# Paired mutations in a nanobody against the ribonuclease VapC

The target is VapC from Gammaproteobacteria, the toxin half of a toxin–antitoxin pair. The chosen site poses a mixed chemical problem. Greasy residues (Ile9, Trp10, Phe12, Ile33, Leu38, Val42, Leu51, Leu88) lie among acids (Asp6, Glu37, Glu47) and bases (Arg13, Arg50), so a binder must cover the hydrophobic surface without misplacing charge or burying polar groups. All structures and outcomes below are model predictions; none is an experimental result.

Target sequence: MLVDTDVLIWSFRGRESARAAIDEASPVALSIITYMELVQGVHNKVELQRLRASIRTQDWQIAGLTEEVGARATTYVEAYALSDGLGLADALIAATATLRGDALLTGNTRHYRCIPGLVLVSYVPD

The starting binder is a nanobody, numbered sequentially along its chain. In its modelled complex, CDR2 presents Phe52, Phe53, Leu54 and Phe55 to the target. In CDR1, Arg30 forms a salt bridge with target Glu37, while Asp29 lies near target Asp6, a like charge, but also hydrogen-bonds to Asn108. CDR3 contributes Leu101, Phe105 and Ile107. This design is the first current lead.

Starting binder sequence: QVQLVESGGGLVQAGGSLRLSCAASGRTDRLLGMGWFRQAPGKEREFVAVVFFLFGMTDYAHSVKGRFTISRDNAKNTVYLQMNSLKPEDTAVYYCAVRALYSSFEIQTYWGQGTQVTVSS

Predicted structure:
Amino acid sequence: MLVDTDVLIWSFRGRESARAAIDEASPVALSIITYMELVQGVHNKVELQRLRASIRTQDWQIAGLTEEVGARATTYVEAYALSDGLGLADALIAATATLRGDALLTGNTRHYRCIPGLVLVSYVPD
Amino acid sequence: QVQLVESGGGLVQAGGSLRLSCAASGRTDRLLGMGWFRQAPGKEREFVAVVFFLFGMTDYAHSVKGRFTISRDNAKNTVYLQMNSLKPEDTAVYYCAVRALYSSFEIQTYWGQGTQVTVSS
Repeated sequence: MLVDTDVLIWSFRGRESARAAIDEASPVALSIITYMELVQGVHNKVELQRLRASIRTQDWQIAGLTEEVGARATTYVEAYALSDGLGLADALIAATATLRGDALLTGNTRHYRCIPGLVLVSYVPD
Repeated sequence: QVQLVESGGGLVQAGGSLRLSCAASGRTDRLLGMGWFRQAPGKEREFVAVVFFLFGMTDYAHSVKGRFTISRDNAKNTVYLQMNSLKPEDTAVYYCAVRALYSSFEIQTYWGQGTQVTVSS
């Protein structure tokens, strides 16, 4: 299952419900977009090393940007950016999920419901 | 987007203590850190303290290190600033700030309205 950035942030902030949702989503993958967003959130190289170690220890896969992901994300942006406010990062994450045949675990289902064929698994922090 | 509400400011004598609170509400799913800045009249806004959320690291301005402690309550999206051994030079408007990663690749900073802290001699 592809795990969205917001669920991972909740898990790193110590929400046990987010950790449980990620555990239920195994095998876990994340878009390289999500990885880069997390890297922007670290304070220094020590935290970057801890982030990389966490991914390695959990055996989370990072899905890269392929030409096909870029092309599909482009069609999503053309179709939904004006009508639904679909953002660039969300389009790339959604294209990664649909091309892999993965469901997307997210707390922001409203961001993605415009995308046909994308299976959403909702996380609600409690 | 995110809204920040500070509380706990007031008037205190030198050597006294205050505890500031900042509660985040609205969109809180993408918060990466929260902290405090202060601005005295006629001065630039200056950094006071921050907590980073991914791994819990904290940082402080040299002028407050050892006297101020930042802490967080993850369940309530709230940070606290415990201010001990207050000095007249700590008199300022204290602003809560949050770093957020909303729907773009760019980290944005959001500010509270501020709370006045006055330390009398």

1. Against the target, the Arg27→Lys, Phe52→Tyr mutant is predicted to perform about on a par with the current lead. Residue 27, in CDR1, makes only slight contact with target Asn108 and His111 as arginine, and none that persists as lysine. In CDR2, Tyr52 stays against target His43, as Phe52 does. Both mutations conserve character, charge in one case and aromaticity in the other, which probably explains the small effect. The lead is unchanged.

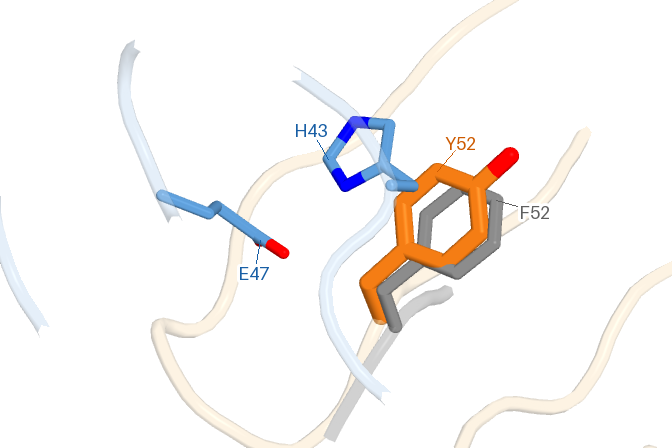
Phe52→Tyr beside target His43 and Glu47, with the old side chain gray, the new one orange and the target blue. Only one of the repeated predictions is pictured each time, with dashes for its possible hydrogen bonds; the discussion ignores those that don't recur across predictions.

2. The Phe52→Tyr, Leu54→Phe mutant is predicted to be a stronger binder than the current lead. Both positions are in CDR2. Tyr52 now touches target Glu47 as well as His43. Leu54 already contacts Phe12, Gly41 and Val42; Phe54 keeps these and adds Ile9 and Leu38. The larger aromatic surface at 54 is a plausible source of the gain, though this mutation is not tested alone. Both mutations carry forward.

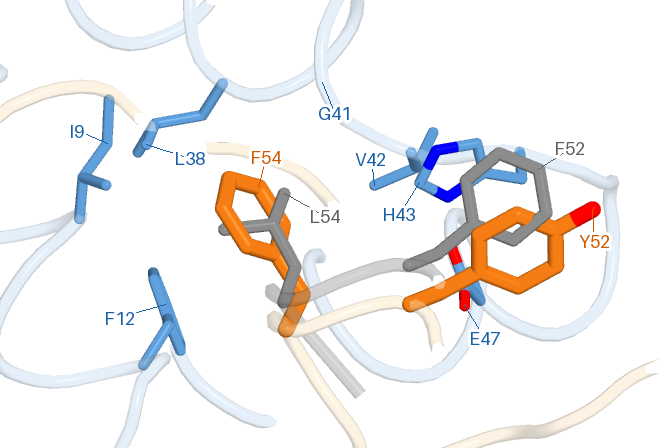
Leu54→Phe and Phe52→Tyr, with target Ile9, Phe12, Leu38, Gly41, Val42, His43 and Glu47.

3. Consider Asp29→Ser with Phe53→Leu. Relative to the current lead, predicted affinity is neither clearly raised nor lowered. In CDR1, Ser29 keeps the contact with target Trp10 and removes the negative charge near Asp6. In CDR2, Leu53 still covers Arg13, as Phe53 does. Serine and leucine probably preserve enough of the original contacts to hold the balance. Neither mutation is carried forward.

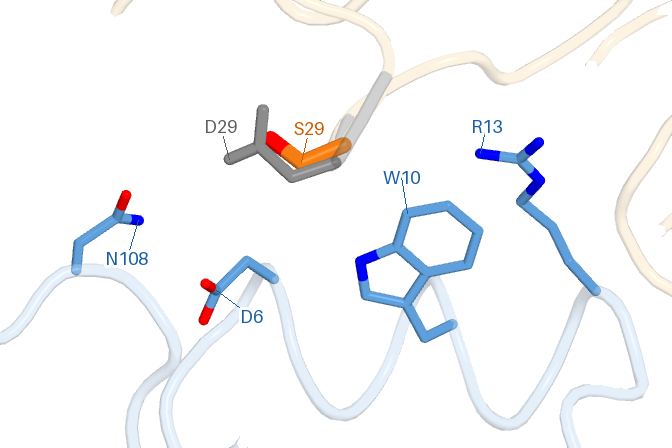
Asp29→Ser, with target Asp6, Trp10, Arg13 and Asn108.

4. A change is made to the binder: Asp29→Asn with Phe55→Tyr. The predicted outcome for binding is a large decline. In the lead, Asp29 rests on target Trp10, and Phe55, in CDR2, sits against Phe12, Glu47, Arg50 and Leu51. For the mutant, the model finds no dependable placement. The hydroxyl that tyrosine adds may suit this partly greasy pocket poorly, but the pair leaves the blame unassigned. The lead stands.

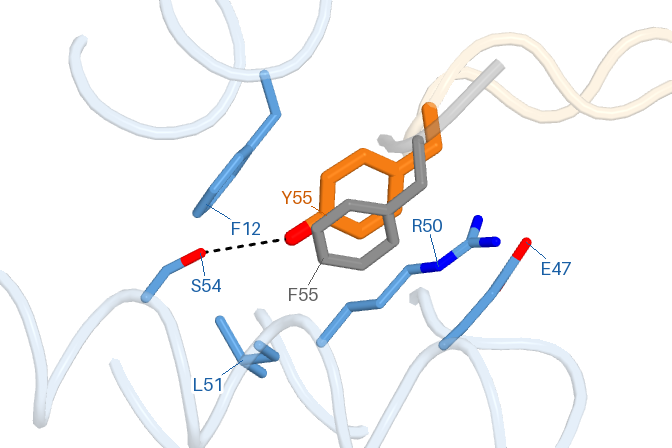
Phe55→Tyr, with target Phe12, Glu47, Arg50, Leu51 and Ser54.

5. In the Asp29→Gly, Phe53→Leu mutant, the interaction with the target is predicted to be greatly weakened. No reliable pose remains, so the contacts of Asp29 with Trp10 and of Phe53 with Arg13 cannot be traced. Leu53 also appears in the Asp29→Ser mutant, which holds level with this same lead, so the difference lies in glycine versus serine. Glycine probably fails because it has no side chain to offer Trp10. The lead stands.

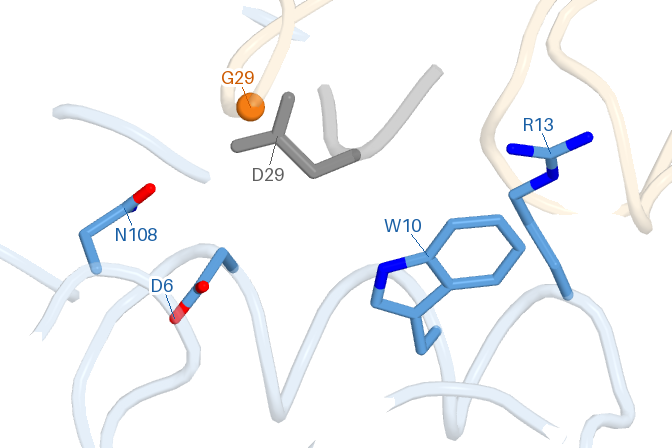
Asp29→Gly, with target Asp6, Trp10, Arg13 and Asn108.

6. With Asp29→Ser and Arg30→Tyr, both in CDR1, the binder is predicted to bind the target more readily than the current lead. Ser29 still touches target Trp10 and now hydrogen-bonds to it. Arg30 gives up its salt bridge with Glu37; Tyr30 instead hydrogen-bonds to Asn108 and packs against Thr5, Asp6 and Ile9. Tyrosine's mix of ring and hydroxyl plausibly suits this mixed surface, though the two effects are not separated. Both mutations carry forward.

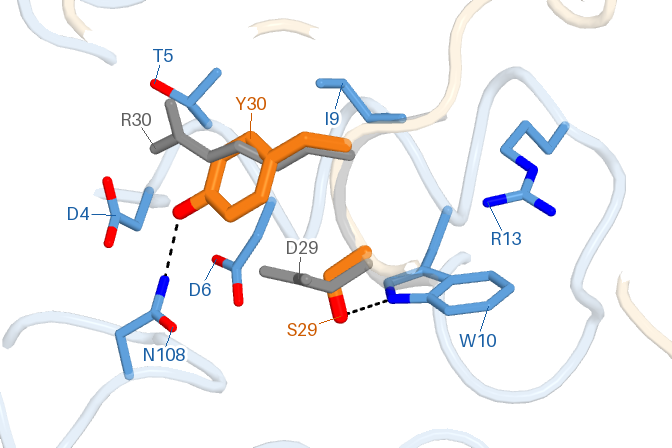
Arg30→Tyr and Asp29→Ser, with target Asp4, Thr5, Asp6, Ile9, Trp10, Arg13 and Asn108.

7. Against the target, the Phe53→Leu, Ile107→Thr mutant is predicted to perform better than the current lead. Leu53 keeps the contact with target Arg13. In CDR3, Thr107 only grazes Gln40, where Ile107 packs more fully, and Phe105 also loses its packing there. Elsewhere, the side chain of Arg99 gains a hydrogen bond to the backbone of Gly41. These mixed changes do not settle why the prediction improves. Both mutations carry forward.

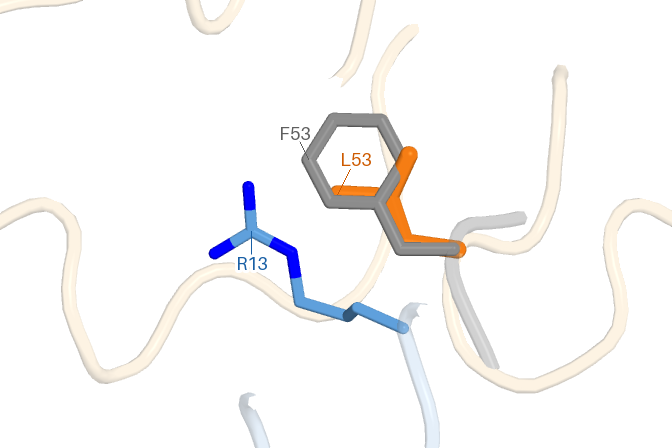
Phe53→Leu beside target Arg13.

8. The Phe54→Lys, Phe105→Trp mutant is predicted to be a far weaker binder than the current lead. Phe54 lies against target Ile9, Phe12, Leu38 and Val42; Phe105, in CDR3, packs against Ile33 and Met36, with a backbone hydrogen bond to Gln40. The mutant yields no trustworthy pose. Lysine probably places a charge where the target offers mostly greasy surface, but the share due to tryptophan is unknown. The lead stands.

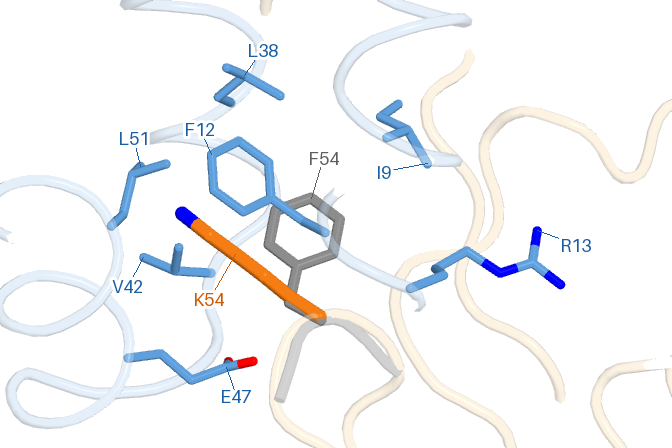
Phe54→Lys, the mutant laid onto the earlier design's pose, with target Ile9, Phe12, Arg13, Leu38, Val42, Glu47 and Leu51.

9. Consider Gly33→Phe with Leu101→Tyr. Relative to the current lead, predicted affinity is greatly lowered. Gly33, in CDR1, lies close to target His43 with little real contact, while Leu101, in CDR3, packs against Glu37. The model cannot place the mutant with confidence. Both new side chains are larger, and crowding is a reasonable suspicion, particularly where glycine had no side chain. The lead stands.

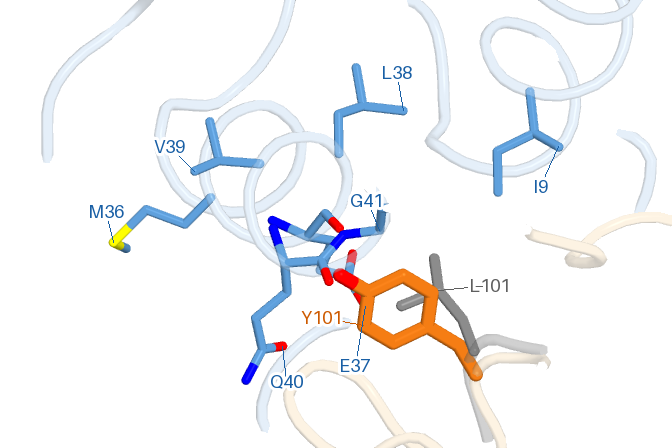
Leu101→Tyr, the mutant laid onto the earlier design's pose, with target Ile9, Met36, Glu37, Leu38, Val39, Gln40 and Gly41.

10. A change is made to the binder: Ser29→Gln with Ser104→Met. The predicted outcome for binding is a steep decline. Ser29 both hydrogen-bonds to and packs against target Trp10; Ser104, in CDR3, makes only marginal contact with Ala89. No firm pose survives. Both mutations replace a small side chain with a long one, which may not fit at one or both places. The lead stands.

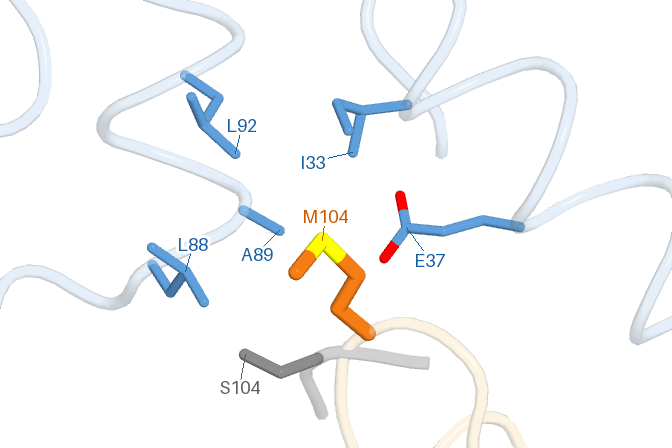
Ser104→Met, with target Ile33, Glu37, Leu88, Ala89 and Leu92.

11. In the Ser29→Asp, Tyr52→His mutant, the interaction with the target is predicted to be severely weakened. The lead has Ser29 bonded to target Trp10 and Tyr52 against His43 and Glu47; the mutant has no settled pose. Asp29 brings back a negative charge near Asp6, now without Arg30 beside it, which may contribute. Earlier leads carry Asp29, however, so it is not ruinous in every context. The lead stands.

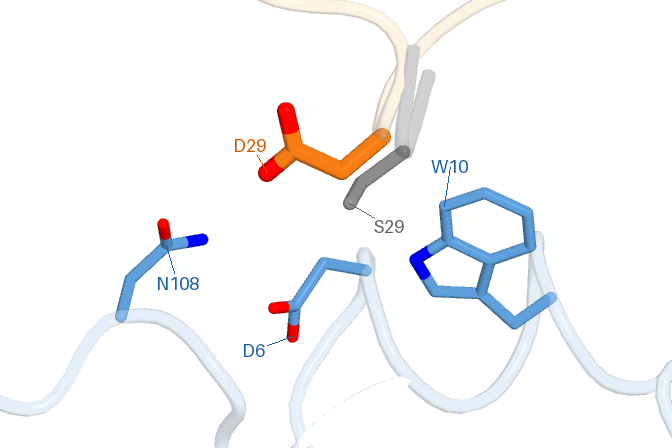
Ser29→Asp, with target Asp6, Trp10 and Asn108.

12. With Leu32→Val and Tyr102→His, the binder is predicted to bind the target more readily than the current lead. In CDR1, Val32 keeps the contact with target Gly41 and adds His43. In CDR3, His102 lightly touches Glu37, where Tyr102 has no steady contact. Leu101 gains packing on Gln40 and Gly41, although Arg99 loses its bond to Gly41. The smaller valine may allow a closer fit, but the pair is not separated. Both mutations carry forward.

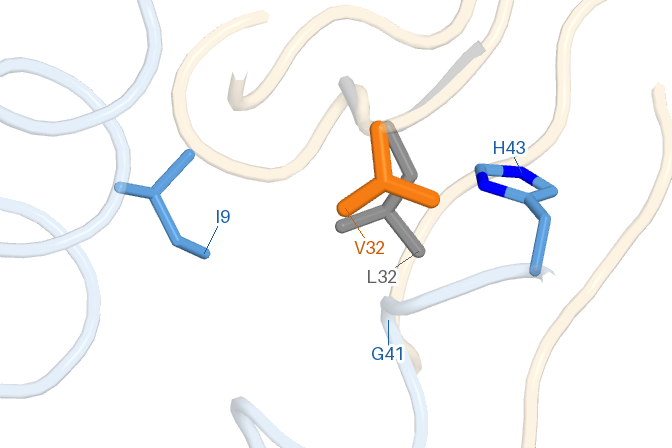
Leu32→Val, with target Ile9, Gly41 and His43.

13. Against the target, the Gly33→Glu, Leu101→Asn mutant is predicted to perform far worse than the current lead. Leu101 now packs against target Ile9, Glu37, Gln40 and Gly41, while Gly33 still only skims His43. The mutant's pose is too uncertain to read. Asparagine probably gives up useful greasy contact, and glutamate adds both bulk and charge; either could matter. The lead stands.

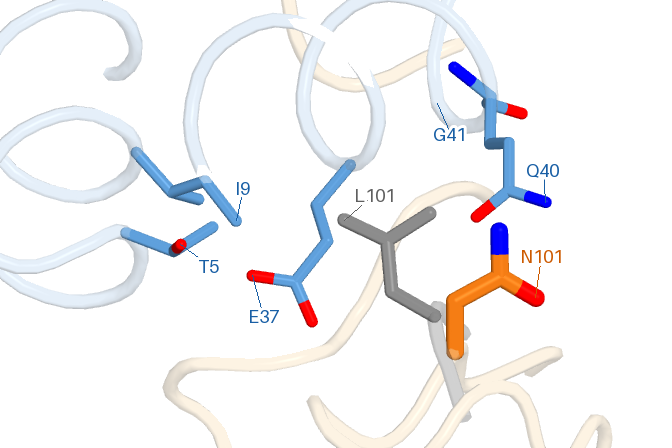
Leu101→Asn, with target Thr5, Ile9, Glu37, Gln40 and Gly41.

14. The Tyr52→Asn, Leu53→Glu mutant is predicted to be a much weaker binder than the current lead. Yet the modelled contacts look favorable: Asn52 still packs against target His43 and Glu47 and hydrogen-bonds to both, and Glu53 forms a salt bridge with Arg13. The only listed loss is Leu101's packing on Gly41. These contacts do not explain the size of the decline. The lead stands.

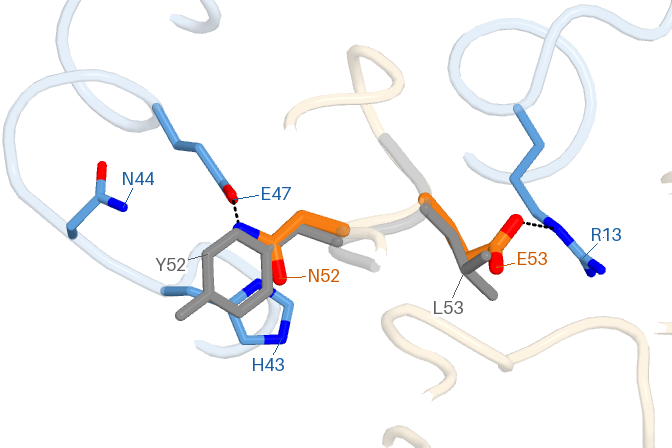
Tyr52→Asn and Leu53→Glu, with target Arg13, His43, Asn44 and Glu47.

15. Consider Phe54→Asn with Leu101→Asn. Relative to the current lead, predicted affinity is greatly lowered. Phe54 covers target Ile9, Phe12, Leu38, Gly41 and Val42, and Leu101 shares Ile9 and Gly41 from the CDR3 side. No dependable pose is found for the mutant. Replacing two greasy side chains with small polar ones probably strips away hydrophobic cover, though neither loss is isolated. The lead stands.

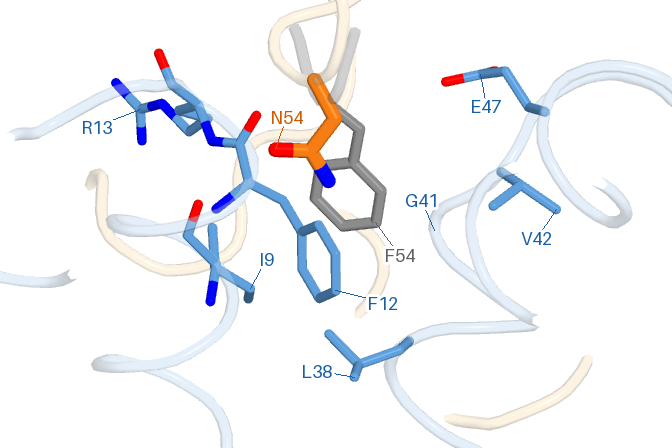
Phe54→Asn, the mutant laid onto the earlier design's pose, with target Ile9, Phe12, Arg13, Leu38, Gly41, Val42 and Glu47.

The best design overall is therefore the mutant that adds Leu32→Val and Tyr102→His to the earlier gains. It also carries Asp29→Ser, Arg30→Tyr, Phe52→Tyr, Phe53→Leu, Leu54→Phe and Ile107→Thr, and is predicted to bind far better than the starting binder.

Final binder sequence: QVQLVESGGGLVQAGGSLRLSCAASGRTSYLVGMGWFRQAPGKEREFVAVVYLFFGMTDYAHSVKGRFTISRDNAKNTVYLQMNSLKPEDTAVYYCAVRALHSSFETQTYWGQGTQVTVSS

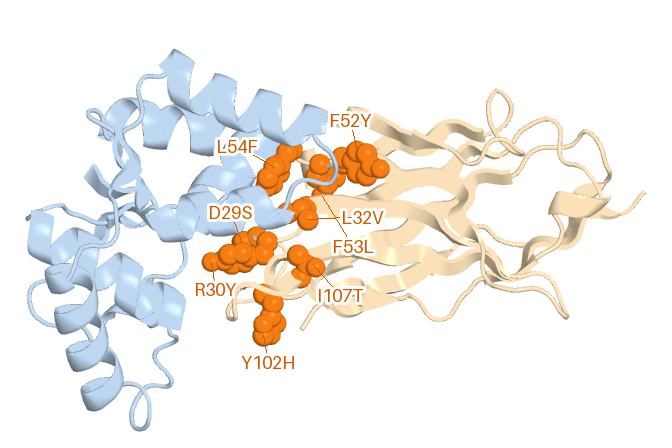
The whole final complex, target pale blue and binder pale orange, with side chains that differ from the start as orange spheres.

**What this target wants from a binder**

The predictions favor a greasy, largely aromatic core framed by small or polar contacts. At the center, Phe54 covers target Ile9, Phe12, Leu38, Gly41 and Val42; lysine and asparagine there both appear in failing pairs. Phe55 fills the neighboring surface around Phe12 and Leu51, and Leu101 and Phe105 extend the cover from CDR3. Replacements at these three positions also accompany large predicted declines, but always beside a second mutation.

In CDR1, position 29 favors serine, which meets Trp10 without adding charge near Asp6. Glycine is the clearest thing to avoid, since only the choice between it and serine separates two otherwise identical mutants. Asparagine and glutamine also fare badly, but in unresolved pairs. Tyr30 suits the mixed surface around Asp6, Ile9 and Asn108, and Val32 fits against Gly41 and His43. Gly33 is best left alone, as phenylalanine and glutamate both coincide with failure.

In CDR2, Tyr52 serves His43 and Glu47, and Leu53 covers Arg13. The salt bridge modelled for Glu53 does not rescue its mutant, so a new polar contact is no guarantee of a better prediction. The guidance the predictions support is to preserve the hydrophobic core, keep side chains small where space seems short, and treat any lesson drawn from paired mutations as provisional.